Target sequence, an acylphosphatase from Lachnospiraceae: MGYVRKKVLFYGYVQGVGFRYFAKMNAQRFNVTGFVENLYDGSVHMEVEGKDYVVDAYLKTLQKGNRYIDVQRMDIKDIPLKGDKSFKVRDYF

Starting minibinder, 86 residues: SEEYFLEKFKKLVGDENGETFEMLFTKAEEAAKKGDKKKVKVYMSQFESLIDKVEDSMSSDQQDKLYDYAMFFFDEVYKILEEASQ

Backbone model:
């Protein structure tokens, strides 16, 4: 109860700036699971799973970015749980 | 230091991959010193693509080290770019 899984699309300065690695490092810190991958259109795709409040805080941290990662938009959709045991950086292609 | 992380990175990915990563990092730094945002993005995107290639043969622990070292290089390149840009 209280666990969610979200599909997220990130737009902005999110490729070629280490964003997937930033997302992985924060996923370990927040103890959330799922994956992150680059898409051909320059966006980043994520599915993230964890306690509702924790996932929200995690995504707010990612949206804040850093000095060179600039998340300009997030499209977020609730999706069914999968029970991932880790958070992975994926190569879509 | 930069040299320390390059040495660690090369040991992790092997000599051939390590030299390619070093060349990309050097080109990205040169572009960053000139404030050339487009070239920096191109070289650092190529850096990410090469990481994607080499990580397939790595354990989870090796991948975590790879990402930690990679973040150092992103931080360094984009810091130089920010300092050179107006």
């Amino acid at each position: 109860m209280g666990y969610v899984r979200k599909k997220v699309l990130f737009y902005g300065y999110v490729q070629g700036v280490g964003f997937r690695y930033f997302a992985k490092m924060n996923a370990q810190r927040f103890n959330v699971t799922g994956f992150v991958e680059n898409l051909y259109d320059g966006s980043v795709h994520m599915e993230v799973e964890g306690k509702d409040y924790v996932v929200d805080a995690y995504l707010k941290t990612l949206q804040k970015g850093n000095r060179y990662i600039d998340v300009q938009r997030m499209d977020i959709k609730d999706i069914p749980l999968k029970g991932d045991k880790s958070f992975k950086v994926r190569d879509y292609f | 230091s930069e040299e320390y992380f390059l040495e660690k990175f090369k040991k992790l990915v092997g000599d051939e991959n390590g030299e390619t990563f070093e060349m990309l990092f050097t080109k990205a730094e040169e572009a960053a010193k000139k404030g050339d945002k487009k070239k920096v993005k191109v070289y650092m995107s190529q850096f990410e693509s090469l990481i994607d290639k080499v990580e397939d043969s790595m354990s989870s622990d090796q991948q975590d080290k790879l990402y930690d070292y990679a973040m150092f290089f992103f931080d360094e390149v984009y810091k130089i770019l920010e300092e050179a840009s107006q």

The site centred on the target's G16–V17–G18 loop and the following helix, which carried R20, Y21, K24 and M25. Target loops bearing R67 and Y68, and V89 and D91, flanked it. The binder lay across this surface with helices 3 and 4.

All structures and binding effects described here were computed, and none was measured in an experiment. Each trial was made from and compared with the working design, the best sequence up to that point, and its mutations were dropped unless noted as kept.

## Trial 1

D56->K + S60->E gave a better predicted binder. Neither original residue had a steady contact with the target. On helix 3, K56 now formed a salt bridge with target D91, while E60 on helix 4 only grazed target S86. The new charge pair seemed the likelier source of the gain, although the mutations were not tested separately. Both entered the working design.

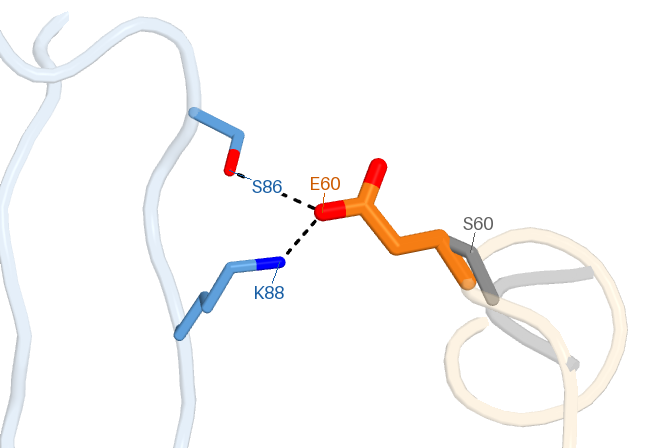
S60->E near target S86 and K88, with the old side chain gray, the new one orange and target residues blue. The close-ups each come from a single predicted structure, whose polar contacts are dashed; the text counts only contacts that most of the models share.

## Trial 2

M44->F + E55->R + Y78->I + E82->I was predicted to weaken binding greatly. On helix 4, I78 lost the tyrosine's hydrogen bond to the target G16 backbone, and I82 replaced a salt bridge to target R67 with simple packing. On helix 3, F44 reached target Y68, and R55 paired with target D91 but approached the positive target R20. The lost polar contacts may have outweighed these additions.

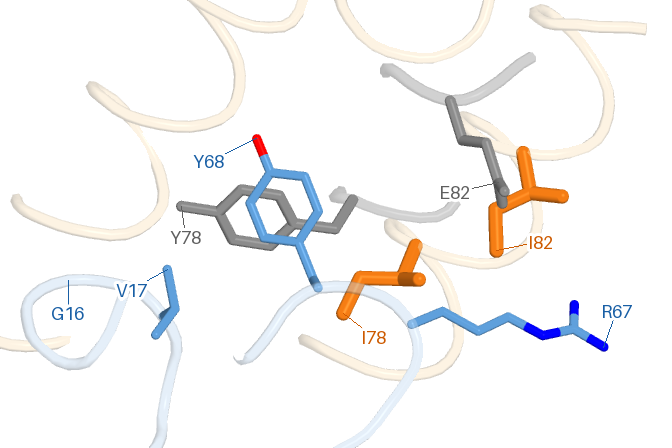
Y78->I + E82->I beside target G16, V17, R67 and Y68.

## Trial 3

With D64->V + F74->L + D75->N + E82->L, all on helix 4, predicted affinity was much lower. The F74 ring had rested against target G16, V17, G18, Y21 and Y68, whereas leucine reached only Y21. The salt bridges from binder D64 to target K24 and binder E82 to target R67 also disappeared, as did the hydrogen bond from D75 to target Y68. Any of these losses could have contributed.

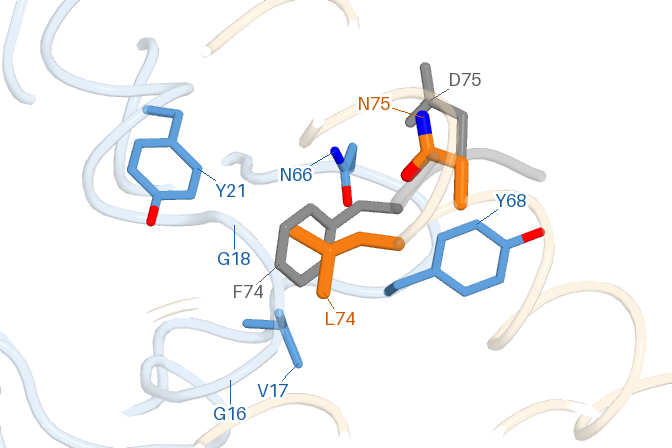
F74->L + D75->N among target G16–G18, Y21 and Y68.

## Trial 4

D64->N + F74->A made a far poorer predicted binder. Neutral N64 kept a hydrogen bond to target Q28 but lost the salt bridge to target K24. A74 touched only target Y68, probably leaving the ring's space unfilled. Binder D75 exchanged its hydrogen bond to target Y68 for a salt bridge with target R67, which did not rescue the variant.

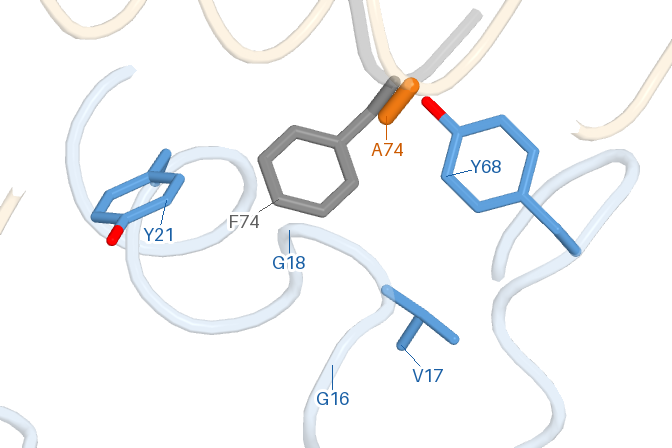
F74->A facing target G16–G18, Y21 and Y68.

## Trial 5

Predicted binding was much weaker with D52->R + F74->Y. The variant could not be placed reliably, so only the old contacts offered clues. Binder D52, on helix 3, had paired with target R20, which an arginine would tend to repel. The added hydroxyl at binder position 74 might also have crowded a snug site.

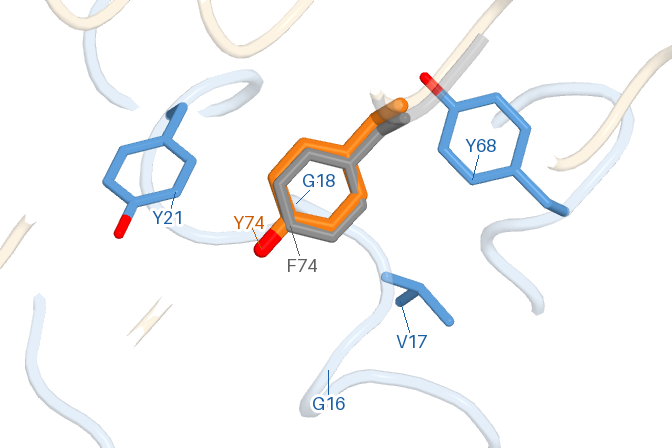
F74->Y with target G16–G18, Y21 and Y68.

## Trial 6

E60->A + A70->K was expected to reduce affinity sharply. No dependable binding arrangement emerged. Binder E60 had merely brushed target S86, but A70, further along helix 4, had sat against target Y21. A long, charged lysine beside that ring was the more plausible problem.

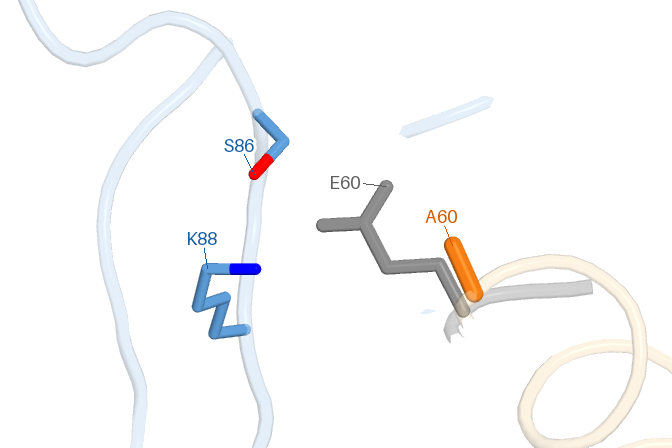
E60->A overlaid on the earlier design's pose, near target S86 and K88.

## Trial 7

K41->N + E48->Y + Y67->V + Y78->W gave much lower predicted affinity, and the binder's placement became uncertain. On helix 3, E48 had accepted hydrogen bonds from the target G16–G18 backbone and paired with target R20. Backbone amides beside an arginine suit a carboxylate, and a bulky, neutral tyrosine probably could not substitute. The other mutations also altered contacting residues, so the cause was not isolated.

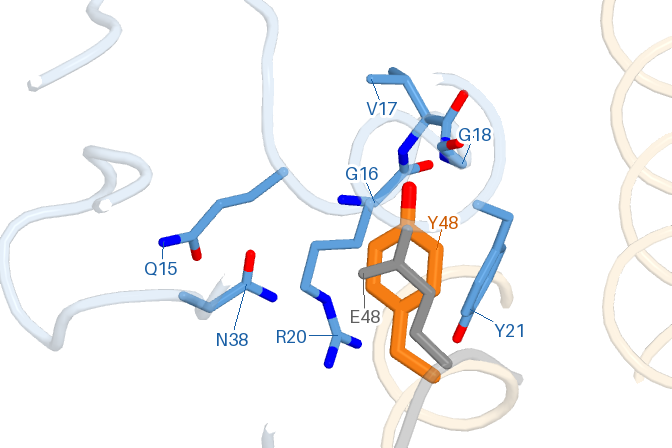
E48->Y laid onto the earlier pose, with target Q15–G18, R20 and N38.

## Trial 8

M44->D + E82->K was predicted to weaken binding severely. The modelled complex was too uncertain to read new contacts from. Reversing the charge at binder position 82 presumably turned attraction to target R67 into repulsion. Binder M44 had only skimmed target G16, which said little about the cost of an aspartate there.

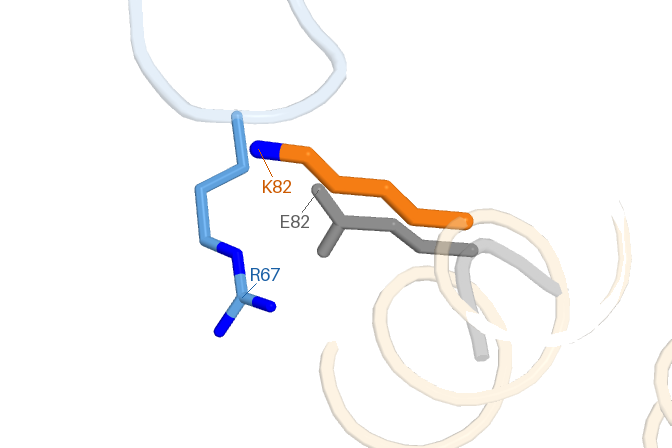
E82->K superimposed on the earlier pose beside target R67.

## Trial 9

T26->N + E55->H + Y67->D + S85->L was predicted to strengthen binding. On helix 4, D67 kept the tyrosine's contacts with target Y21, K24 and V89 and added a salt bridge to that lysine, while L85 newly leaned on target R67. On helix 3, H55 lay against target V89 and hydrogen-bonded to target D91, where glutamate had made little contact. N26, on helix 2, had no steady target partner.

Elsewhere, binder K37 gained a backbone hydrogen bond to target Y68 and settled against target R67 despite their like charges. Binder E48 and I51 lost packing against target Y21, and D52 against target D91. Better charge matching and wider contact at the edges plausibly explained the net gain. All four mutations were carried forward.

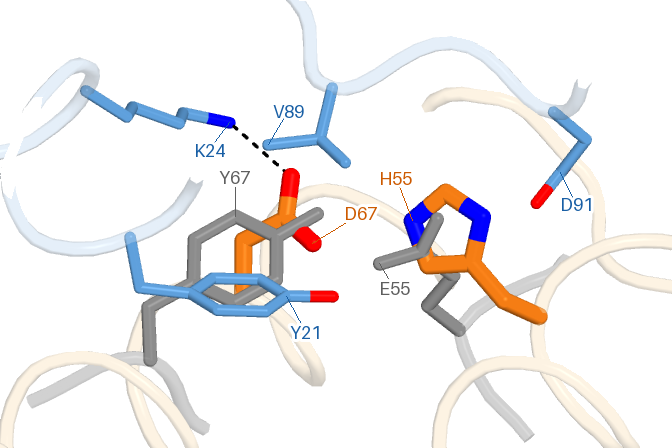
Y67->D + E55->H with target Y21, K24, V89 and D91.

## Trial 10

S45->P + L85->N produced a much poorer predicted binder than the new working design. Proline, which has no amide hydrogen, lost the backbone hydrogen bond to target G16 and may have strained helix 3. N85 hardly reached target R67, against which leucine had rested. Binder K37 also lost its backbone hydrogen bond to target Y68, and binder V40 its contact with that residue, suggesting a loosened edge.

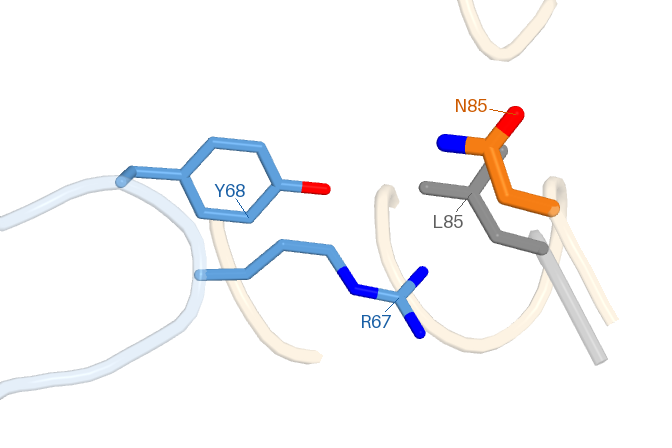
L85->N next to target R67 and Y68.

## Trial 11

S45->A + M58->L left predicted binding about the same. A45 preserved the backbone hydrogen bond with target G16, so the serine hydroxyl appeared dispensable. Binder position 58, in a loop, made no lasting target contact with either side chain. Neither mutation was kept.

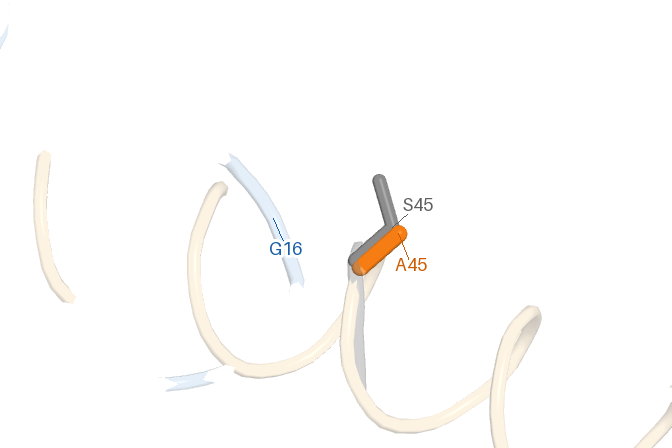
S45->A beside target G16.

## Trial 12

For E48->D + D64->G + A70->F + L85->A, predicted affinity was far lower, with no trustworthy placement. Aspartate kept the charge at binder position 48 but may have been too short to reach the target's G16 loop. Glycine removed the side chain that now paired with target K24 and K88. F70 also added bulk facing target Y21, and A85 offered less surface to target R67.

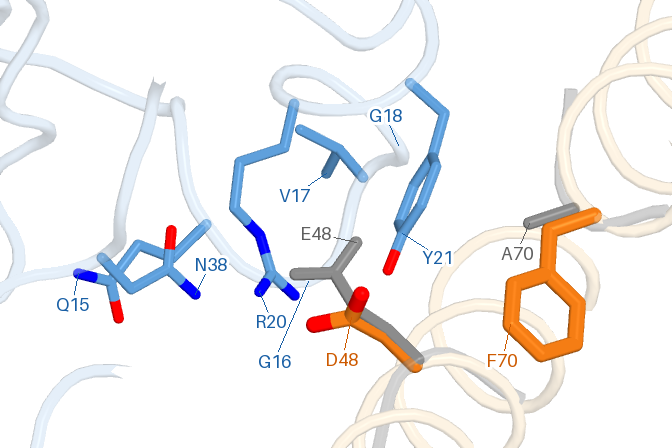
E48->D + A70->F overlaid on the earlier pose, with target Q15–G18, R20 and Y21.

## Trial 13

E60->I + D67->E + A70->E + E82->Q was expected to reduce affinity greatly. The new contacts could not be assigned with confidence. Binder E70 put a larger, charged group where alanine had met target Y21, and Q82 could not keep the salt bridge to target R67. Lengthening binder D67 might also have disturbed its pairing with target K24.

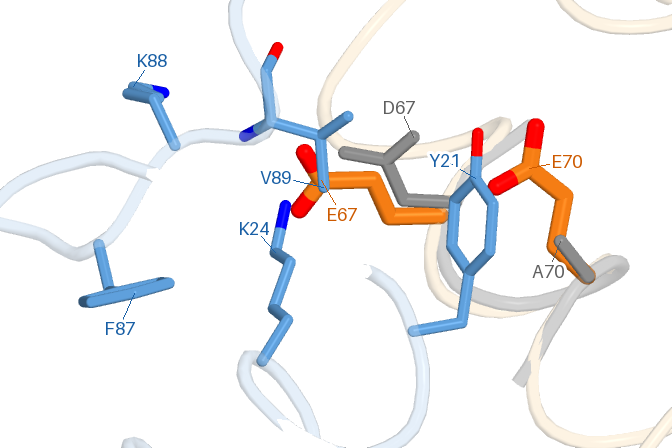
D67->E + A70->E laid onto the earlier pose, near target Y21, K24 and V89.

## Trial 14

With S45->Q + E60->D, predicted affinity was essentially unchanged. D60 grazed target K88, as glutamate had. Q45 touched target G16 without the backbone hydrogen bond, so losing that bond alone was unlikely to explain trial 10. The working design stayed as it was.

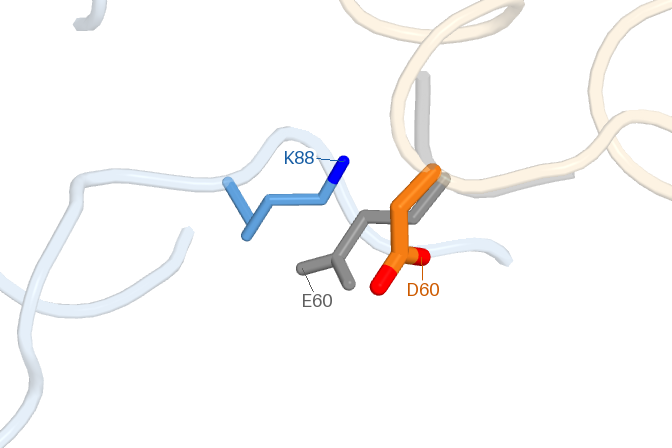
E60->D near target K88.

## Trial 15

K37->R + V40->A, both on helix 3, gave weaker predicted binding. R37 hydrogen-bonded to the target R67 backbone and lay against target Y68, but the earlier backbone bond to that tyrosine was gone. A40 still touched target Y68 with a smaller side chain. Further along, binder H55 and K56 lost packing against target V89 and F93 respectively, perhaps because the helix shifted.

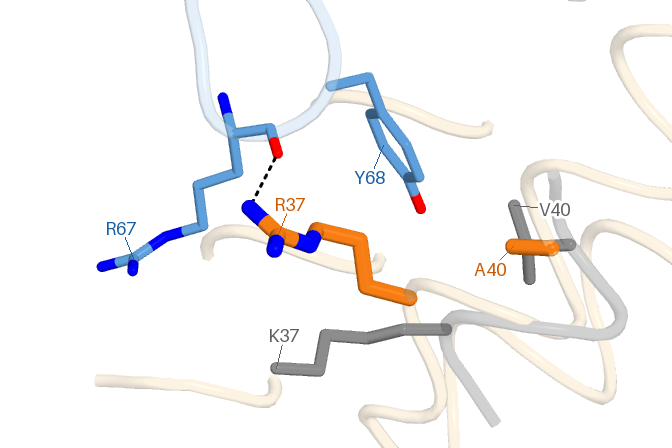
K37->R + V40->A alongside target R67 and Y68.

## Trial 16

E48->Y + A70->W was a far poorer predicted binder, and its position on the target was unresolved. Tyrosine removed the carboxylate that had engaged target G16, G18 and R20, while tryptophan probably overfilled the space beside target Y21. Either change might have been enough.

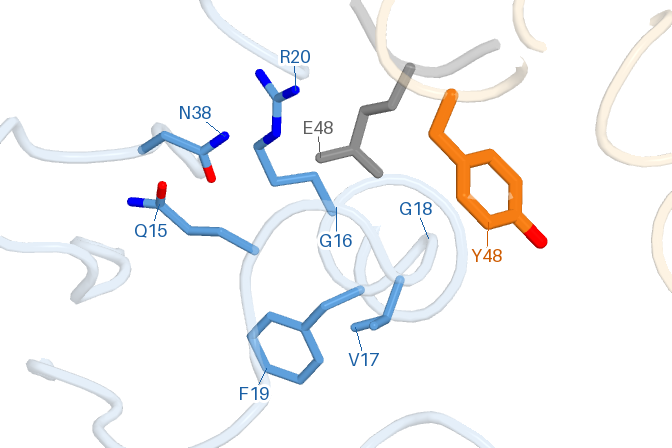
E48->Y among target Q15–R20 and N38.

## Trial 17

Predicted binding was far weaker after F74->S + D75->M. Serine scarcely reached target V17 and G18 and lost target Y21, while M75 gave up the aspartate's contact with target M25. Binder K37 lost its hold on target R67 and Y68, although K56 regained a salt bridge to target D91. As in trials 3 and 4, a smaller residue at binder position 74 seemed to leave the centre underpacked.

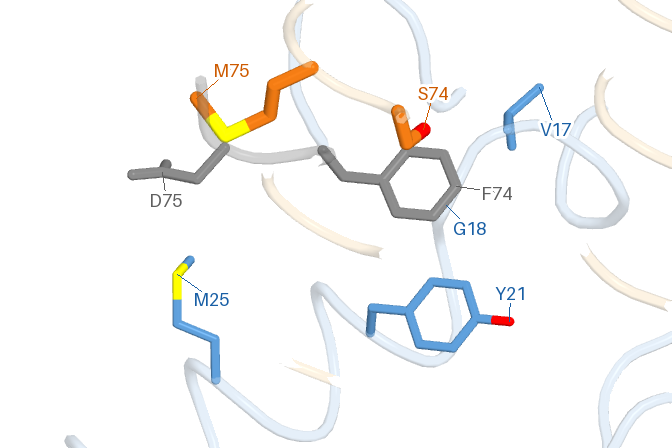
F74->S + D75->M facing target V17, G18, Y21 and M25.

## Trial 18

K56->R + L85->F lowered predicted affinity. R56 stayed against target D91 but no longer met target F93, and F85 contacted target R67 as leucine had. Binder K37 lost its backbone bond to target Y68, while E48 and H55 lost packing against target R20 and V89 respectively. The larger side chains may have unsettled the overall fit.

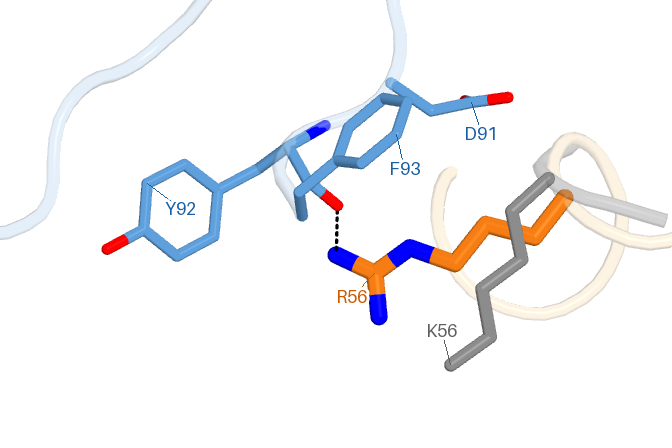
K56->R beside target D91, Y92 and F93.

## Trial 19

K41->L + E48->Y + E60->Q + E82->A was predicted to weaken binding greatly, and no reliable complex was obtained. The mutations removed the binder's acids at positions 48 and 82, partners of target R20 and R67, and replaced a lysine that had rested on target Y68. Every variant containing E48->Y had fared similarly, though always with other mutations present.

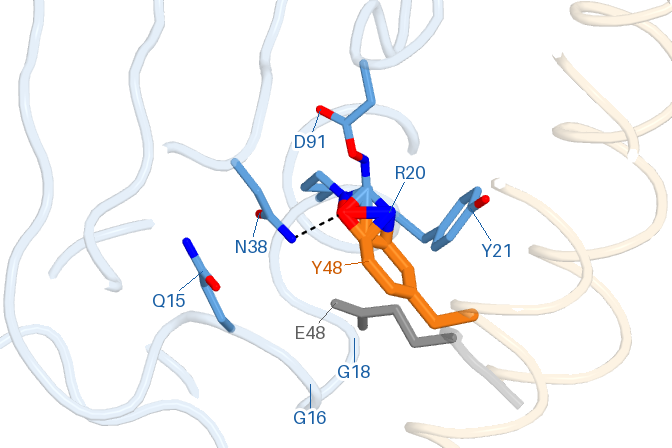
E48->Y with target G16, G18, R20, Y21 and N38.

## The final design

The best design came from trial 9 and was a far better predicted binder than the start, with a confidently modelled interface. It carried T26->N + E55->H + D56->K + S60->E + Y67->D + S85->L.

Final sequence: SEEYFLEKFKKLVGDENGETFEMLFNKAEEAAKKGDKKKVKVYMSQFESLIDKVHKSMSEDQQDKLDDYAMFFFDEVYKILEEALQ

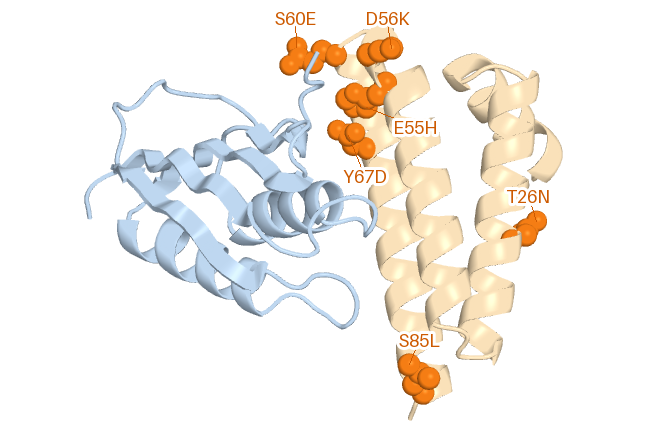
The final complex, with the target pale blue, the binder pale orange and side chains that differ from the start as orange spheres.

Because mutations always came in groups, the preferences at single positions remained inferences. At the centre, the predictions favored a glutamate at binder position 48 to meet the target's G16 loop backbone and R20. They also favored a phenylalanine at 74 against target V17, G18 and Y21, a small alanine at 70 beside target Y21, and a tyrosine at 78 to hydrogen-bond to the loop.

Around that centre, they favored matching the target's charges: binder D52 for target R20, D64 and D67 for target K24, and E82 for target R67, with H55 and K56 facing the acidic target D91. Binder K37, V40 and L85 supplied packing along the target's R67–Y68 loop. Binder position 45 tolerated alanine or glutamine, and position 60 either acid.

The changes to avoid, judging by predicted binding, were replacing binder E48 or F74, enlarging A70, putting proline into helix 3, and neutralizing or reversing the acids that faced the target's arginines and lysines.